# Substitutions in a minibinder against a bacterial gamma carbonic anhydrase family protein

Target, a bacterial gamma carbonic anhydrase family protein: MALYEFNGKVPLVGEGTWIASSSEIIGDVTIGKNCWIGPCAVIRGDFGSITIDDETAIEDGVVIHTPASVSIGTWVTIGHLAMIHGSSVGDYAVVGMNSTLGDNTQVGSWSIVAEHSLVKKNQIIPPYKLYGGVPAVEKGDITDTYRDVMLAGKQMYSELVKQYHRCLRKIA

Starting binder, 66 residues: MSREEALDEMRGILRLFGSMLGLPESVDADDSDEEEVRRYFREQLRFLRRHSPRAYRRFVRRFGIR

Backbone model:
């Protein structure tokens, strides 16, 4: 079982959310409805609290742990292997695969952190911006075309959640 | 908008889409010529058609590619 009570805090999981059996969800964690929690994700709310809103995808191998708090909005995409250590991430944002969000960071709604990036401690990314690099710097604005791509990817994960509930069967 | 600018936008879209889905074929803007970028873009559309017809229809309408 992927869910653990710790010190009287039990993870809360909304209806329709799919959670891989290989993921670990511990303590003070609230996950909304219809989320994707991918294989090997670690969401550990022991020293701090973690909130993930509806329709958000936490992709494979993501680690979320913080001494303070993590707040992830609705329809967010946290890419494969991303590390989230104390952040607020606004609705519809994308954190690219293998990126690190340091302590006390903010990613505005509809913003993109490009893959393989480092968002440094205390960094604030405004909404509708593309940031990337090590350390992450502004690369541009999020265009209407980029928003359409973001929505397409997010809708694919929403559909994949439904498919995994219906069509996934463990063989061994 | 120049042909070069359009191709750079397509490269950015391919990278974003690859990053969101973990696809191994993320296209580096510096490494792919126009024919290769357009081929990858059509392959992404074919993948969407099979797995997310709703998203596919949005892309076809937006970009005029099938």
């Amino acid at each position: 079982m992927a869910l653990y009570e710790f010190n009287g805090k039990v993870p809360l999981v909304g209806e329709g959310t799919w959670i891989a059996s290989s993921s670990e969800i511990i303590g003070d964690v609230t996950i909304g409805k219809n989320c994707w929690i991918g294989p090997c994700a670690v969401i550990r709310g022991d020293f701090g609290s973690i909130t993930i809103d509806d329709e958000t995808a936490i992709e494979d191998g993501v680690v979320i742990h913080t001494p303070a708090s993590v707040s992830i909005g609705t329809w967010v995409t946290i890419g494969h292997l991303a590390m989230i250590h104390g952040s607020s991430v606004g609705d519809y944002a994308v954190v690219g695969m293998n990126s690190t969000l340091g302590d006390n960071t903010q990613v505005g709604s509809w913003s993109i952190v490009a893959e393989h990036s480092l968002v440094k401690k205390n960094q604030i990314i405004p909404p509708y911006k593309l940031y990337g690099g090590v350390p992450a710097v502004e690369k541009g604005d999020i265009t209407d075309t980029y928003r359409d791509v973001m929505l397409a990817g997010k809708q694919m994960y929403s559909e994949l959640v439904k498919q995994y509930h219906r069509c996934l069967r463990k063989i061994a | 908008m120049s042909r070069e600018e359009a191709l750079d936008e397509m490269r950015g879209i391919l990278r974003l889409f690859g990053s969101m889905l973990g696809l191994p074929e993320s296209v580096d803007a510096d490494d792919s010529d126009e024919e290769e970028v357009r081929r990858y873009f059509r392959e992404q559309l074919r993948f969407l058609r099979r797995h997310s017809p709703r998203a596919y229809r949005r892309f076809v309408r937006r970009f005029g590619i099938r």

The site centred on a target helix running from about T145 to E159, which offered the nonpolar surfaces of Y146, V149, M150, M156 and Y157, along with the acidic D148. Beside it lay target loops carrying T77, V94, M97, I112 and E115. The binder's helix 1 contacted both features, while its helices 3 and 4 met the target helix.

All structures and binding outcomes here were computed, and none was tested by experiment. Each mutant was made from the running best, initially the starting binder, and compared with it. Substitutions always refer to the binder.

## 1. F47H

F47, in binder helix 3, rested against target M156. With F47H, predicted binding held. Histidine only grazed M156, and binder R54 gained a salt bridge to target D148. Either the phenyl contact mattered little or the new bridge offset it. The substitution was not kept.

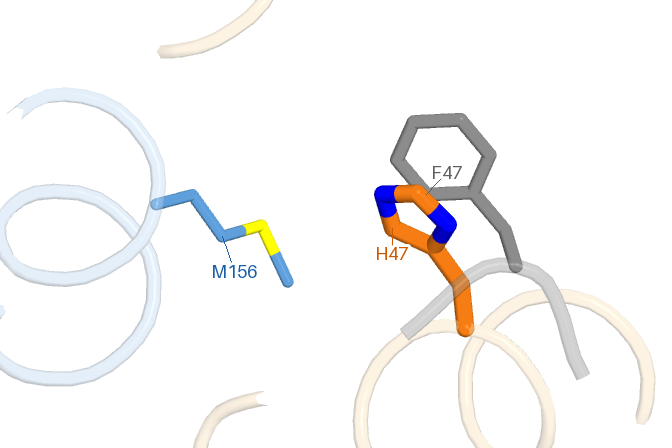
F47H beside target M156, with the old side chain in gray, the new one in orange and target residues in blue. These views use one predicted model apiece and draw its polar contacts as dashes; only those that persist from model to model count as bonds in the text.

## 2. R58H

R58, in helix 4, formed a salt bridge with target D148. For R58H, predicted binding was about steady. Histidine hydrogen-bonded to the same aspartate, suggesting that a polar partner could stand in for the full charge. The running best retained arginine.

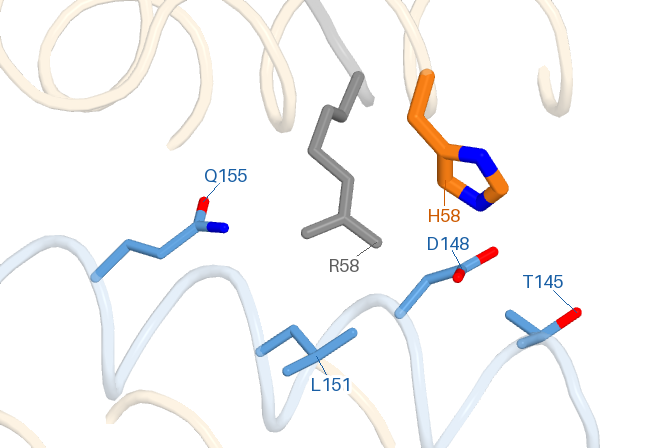
R58H with target T145, D148, L151 and Q155.

## 3. L16V, L21M and F47L

In helix 1, L16 touched target I112, Y146 and V149, and L21 touched target M156 and Y157; F47 also met M156. Next to the starting binder, this mutant was predicted to bind better, and it became the running best.

V16 kept only I112, M21 kept M156, and L47 had no consistent contact. However, hydrogen bonds appeared from binder E9, E25 and the M20 backbone to target T143, H116 and Y157, respectively. Smaller or more flexible side chains may have let the binder settle differently, though no single substitution could be credited.

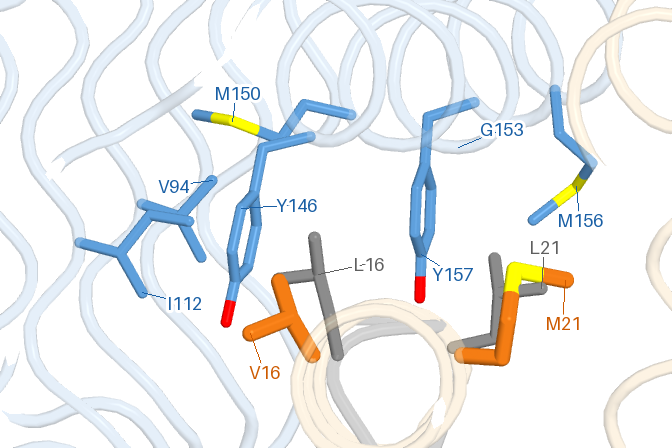
L16V and L21M with target V94, I112, Y146, M150, G153, M156 and Y157.

## 4. V16N

V16 lay against target I112. Bearing V16N, the binder was predicted to bind less strongly and was set aside. It could not be placed reliably on the target. Asparagine is close to valine in size, so the likely problem was an amide that gave up water without finding partners on a greasy surface.

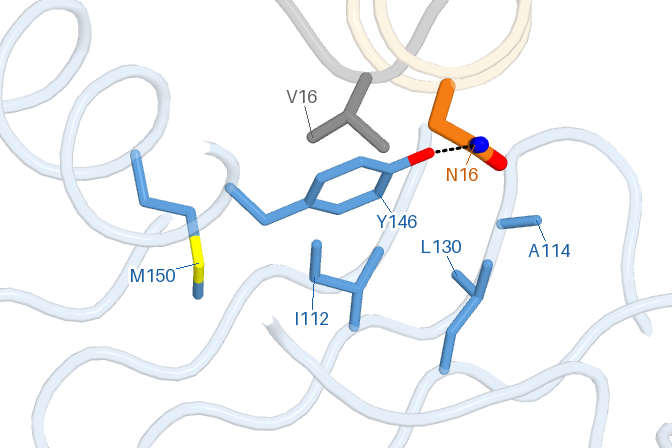
V16N with target I112, A114, L130, Y146 and M150.

## 5. E9K, M21N and E25F

E9, in helix 1, hydrogen-bonded to target T143, M21 touched target M156, and E25, in helix 2, hydrogen-bonded to target H116. Predicted affinity fell far below the running best, and the mutant was dropped. No dependable binding geometry emerged. Reversing a charge, making a nonpolar contact polar and removing a hydrogen bond could each have contributed.

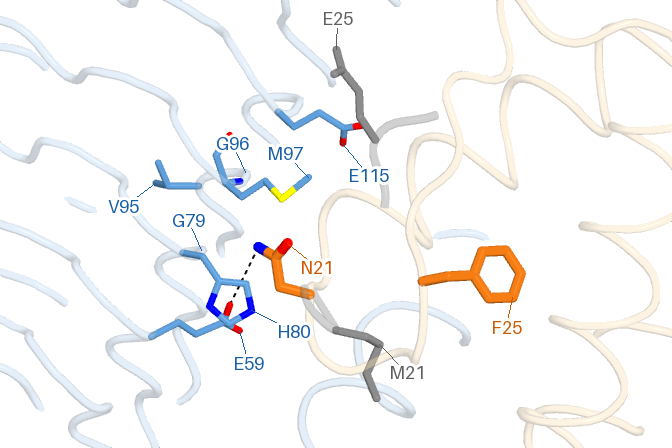
M21N and E25F with target E59, G79, H80, V95, G96, M97 and E115.

## 6. R62H

R62, in helix 4, leaned on target T145. With R62H, predicted binding improved, and the substitution was carried forward. Histidine kept the T145 contact, while binder S19 gained a hydrogen bond to target E115 and binder E25 lost its hold on target H116. A compact ring may have suited the threonine better than a long, mobile chain, although the local contacts did not explain the gain.

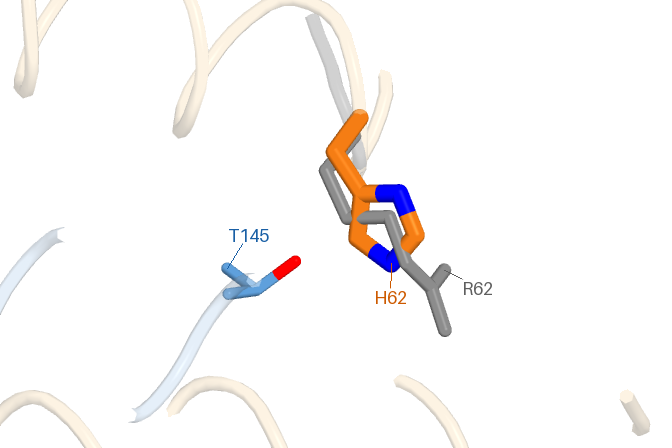
R62H beside target T145.

## 7. V16F

V16 still sat against target I112. For V16F, predicted binding was far lower, and valine stayed. The mutant had no trustworthy placement. Since the position had accommodated leucine and valine but not asparagine, it probably needed a nonpolar side chain with less bulk than a phenyl ring.

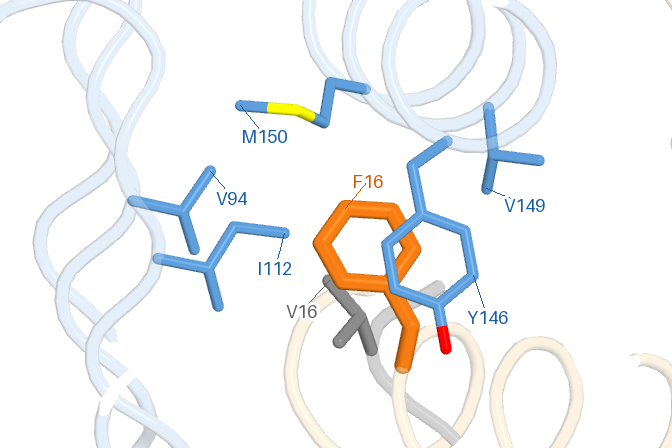
V16F with target V94, I112, Y146, V149 and M150.

## 8. E25H, Y40E and Y56R

E25 lay close to the like charge of target E115, while Y40 in helix 3 and Y56 in helix 4 had no lasting target contacts. Next to the running best, this mutant was predicted to bind worse and was not kept.

H25 just brushed E115, and E40 and R56 stayed off the target. Binder V16 gained some packing and E9 a hydrogen bond, but binder I13 lost target Y146, and the S19 bond to E115 and the M20 backbone bond to Y157 disappeared. Replacing the tyrosines may have altered the binder's own packing, but the effects could not be separated.

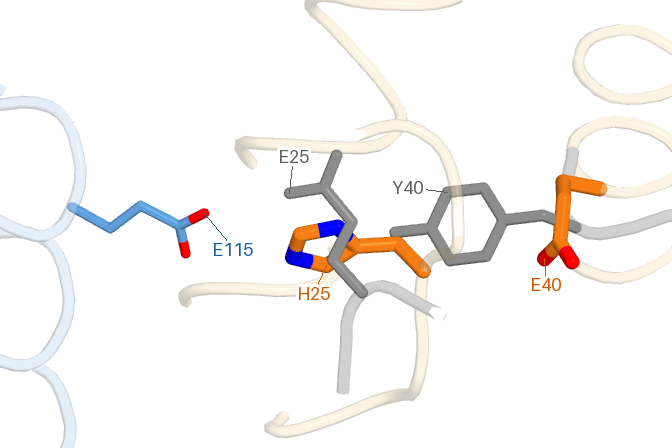
E25H and Y40E with target E115, the old binder superposed on the new pose.

## 9. E25H and Q44L

E25 again started near target E115, and Q44, in helix 3, made no regular target contact. Bearing both substitutions, the binder was predicted to bind more strongly and became the running best.

H25 was clear of the target, and L44 reached target V149, which binder L48 no longer touched. Binder V16 gained target Y146, F17 gained M156, and the E9 hydrogen bond moved from T143 to T145. Relief of charge repulsion and better nonpolar packing were both plausible causes. The pair also showed that E25H was compatible with a predicted gain, despite mutant 8.

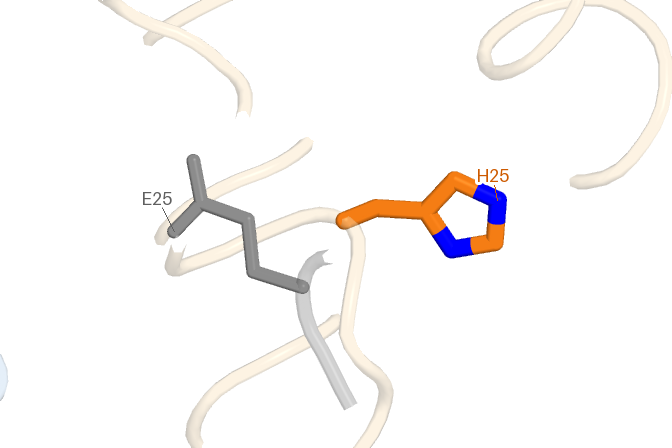
E25H, with the old binder superposed on the new pose and no target residue near enough to draw.

## 10. E9I, M20N and A55S

E9 hydrogen-bonded to target T145, M20 nestled among target T77, V94, M150, G153 and K154, and A55, in helix 4, touched target D148. Predicted affinity decreased sharply, and the mutant was discarded. Its position on the target was uncertain. Putting a short amide in the largely nonpolar M20 pocket looked costly, but the other substitutions may have shared the blame.

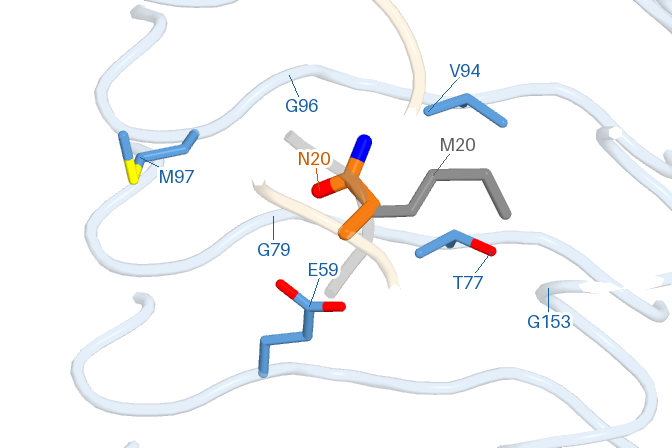
M20N with target E59, T77, G79, V94, G96, M97 and G153.

## 11. I13V, M21E and H62N

I13, in helix 1, touched target Y146 and V149, M21 covered target G153, M156 and Y157, and H62 met target T145. Here predicted binding worsened greatly, and none of the substitutions was kept.

V13 retained only V149, and N62 let go of T145. E21 still touched Y157 and made a backbone hydrogen bond with target H80, but it brought its charge close to target E59. Repulsion and thinner packing probably acted together.

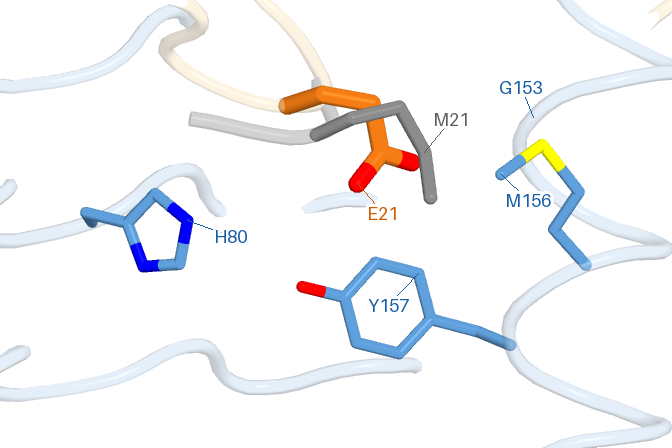
M21E with target H80, G153, M156 and Y157.

## 12. G12R, M21I and R58L

G12, in helix 1, scarcely reached target Y146, M21 spanned target G153, M156 and Y157, and R58 paired with target D148. For this combination, predicted binding was much lower, and the running best stood.

R12 gained contact with Y146, but I21 kept only Y157 and L58 could form no salt bridge. Binder S19 also lost its hydrogen bond to the target M97 backbone. The losses apparently outweighed the new contact, though their individual costs were unresolved.

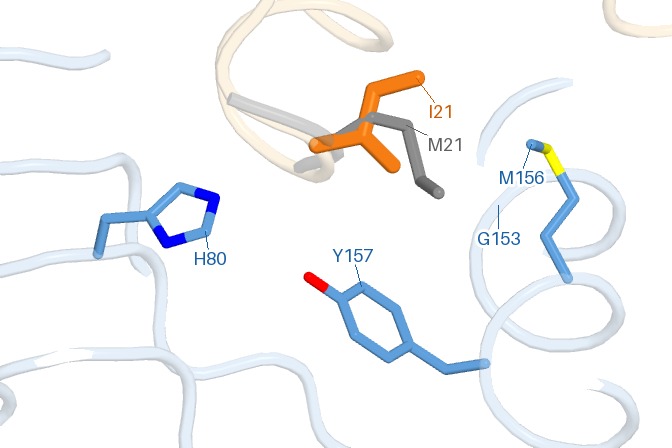
M21I with target H80, G153, M156 and Y157.

## 13. L44K and L47Y

L44 touched target V149, and L47 lay at the fringe of target M156. Next to the running best, this mutant was predicted to bind far worse and was dropped. No reliable complex was obtained. A charge beside V149 seemed the likelier problem, since position 47 had earlier accommodated aromatic rings, but neither substitution was tried alone.

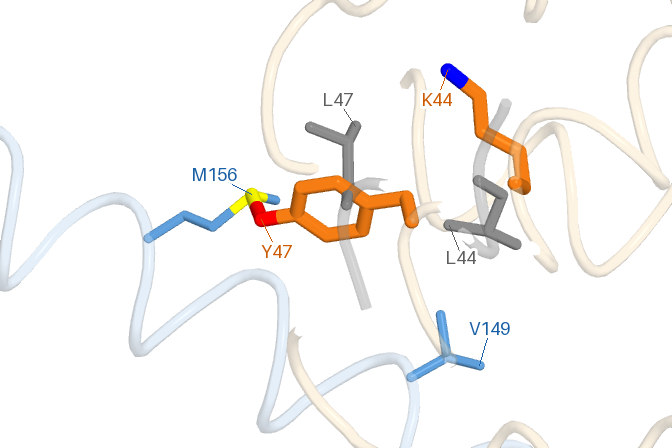
L44K and L47Y with target V149 and M156.

## 14. R58M

R58 was still salt-bridged to target D148. Bearing R58M alone, the binder was predicted to bind much less strongly, so arginine stayed.

Methionine lay against D148 with no charge or hydrogen-bond donor to offer it. Among other shifts, binder E9 lost its bond to target T145 and F17 lost target M156, while binder R15 gained a bond to target Y146. Given that histidine had been tolerated in the starting binder, D148 appeared to need a polar partner.

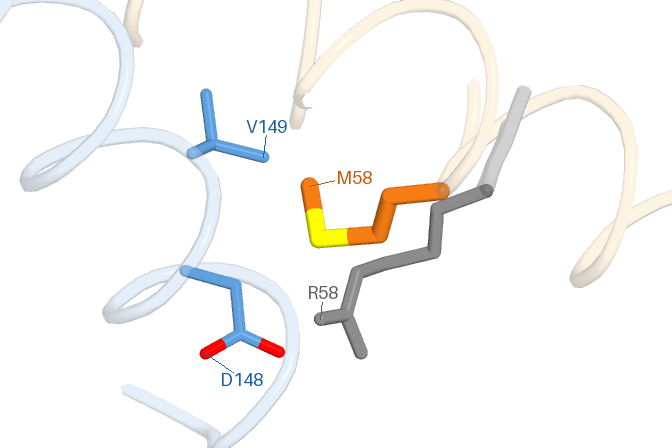
R58M with target D148 and V149, the old binder superposed on the new pose.

## 15. Y56R

Y56 had no persistent contact with the target. With Y56R alone, predicted affinity increased, and the mutant became the running best. Arginine also stayed off the target, so the contacts offered no explanation; an effect on the binder's helix 4 or overall charge was possible. In hindsight, Y40E became the main suspect in mutant 8, although it was never isolated.

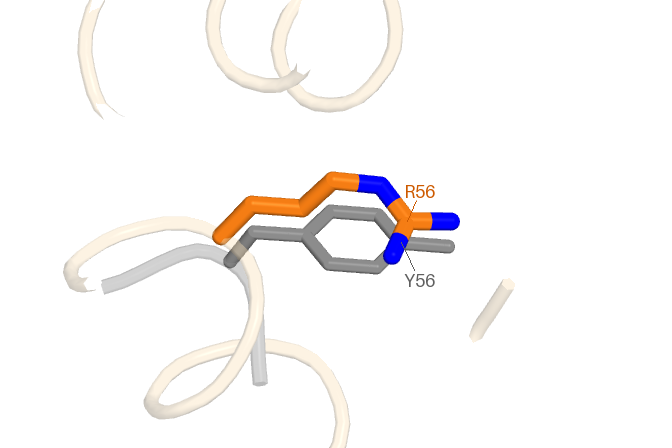
Y56R, with no target residue near enough to draw.

## 16. F59V

Binder F59, in helix 4, lay across target T145, D148 and V149. With F59V, predicted binding worsened, and phenylalanine was retained. Valine made only glancing contact with T145 and V149. Binder A55 gained target D148, but E9 lost its T145 bond and V16 lost V149. The large ring probably filled space that valine could not, steadying its neighbours too.

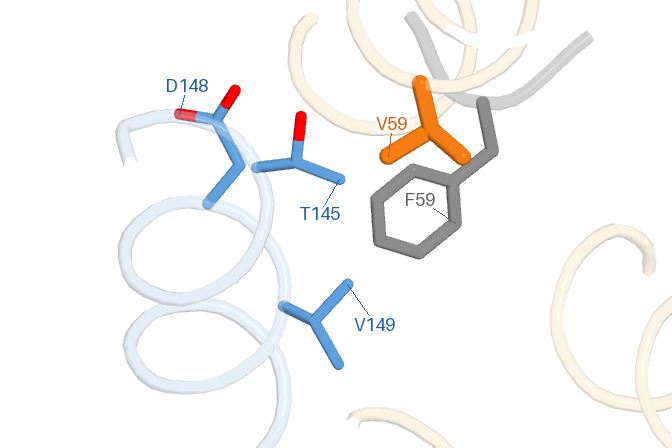
F59V with target T145, D148 and V149.

## 17. M20Q

M20 occupied the pocket formed by target T77, V94, M150, G153 and K154. For M20Q, predicted binding was far lower, and methionine stayed. Glutamine kept T77, V94 and M150 and even hydrogen-bonded to the M150 backbone, but it lost G153 and K154. One hydrogen bond apparently could not pay for burying an amide, in keeping with the M20N combination.

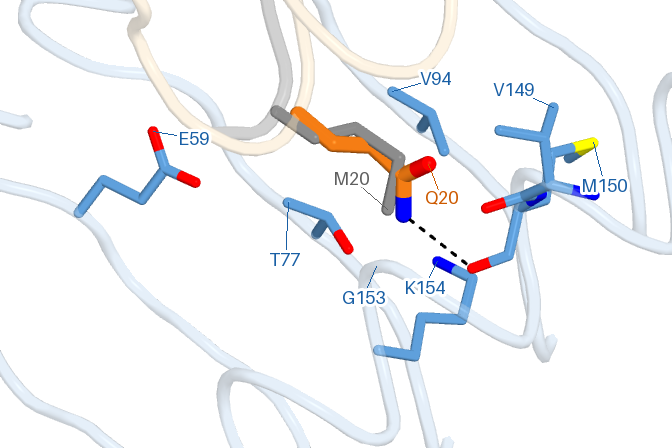
M20Q with target E59, T77, V94, V149, M150, G153 and K154.

## The best design and what the target wants

Mutant 15 was the best overall, carrying L16V, L21M, E25H, Q44L, F47L, Y56R and R62H. It was predicted to bind far better than the starting binder, with a confidently modelled interface.

Final binder: MSREEALDEMRGILRVFGSMMGLPHSVDADDSDEEEVRRYFRELLRLLRRHSPRARRRFVRHFGIR

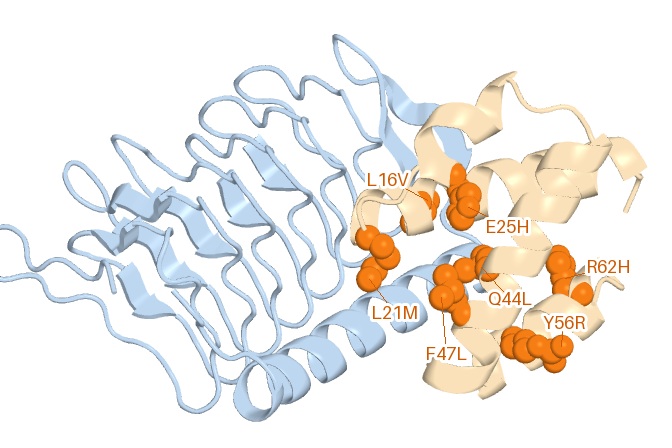
The final complex, with the target in pale blue, the binder in pale orange and side chains that differ from the start as orange spheres.

The predictions favored a nonpolar face on binder helix 1, with I13, V16, F17, M20 and M21 covering the target helix from Y146 to Y157 and the adjoining loops. The clearest preferences were for methionine at binder position 20 and a modest aliphatic side chain at 16. Methionine also suited 21, although its alternatives were tried only in combinations.

On helix 4, they favored a large ring at binder position 59 over target T145 and V149, histidine at 62 against T145, and arginine or another hydrogen-bond donor at 58 facing D148. Arginine at 56 helped without touching the target. Hydrogen bonds from binder E9, S19 and H51 to target T145, the M97 backbone and E159, respectively, completed the modelled interface.

The predictions argued against amides at binder positions 16 and 20, aromatic bulk at 16, a small side chain at 59 and a nonpolar one at 58. More tentatively, they disfavored a charge at 44 and acidic side chains at 21 and 25, near target E59 and E115.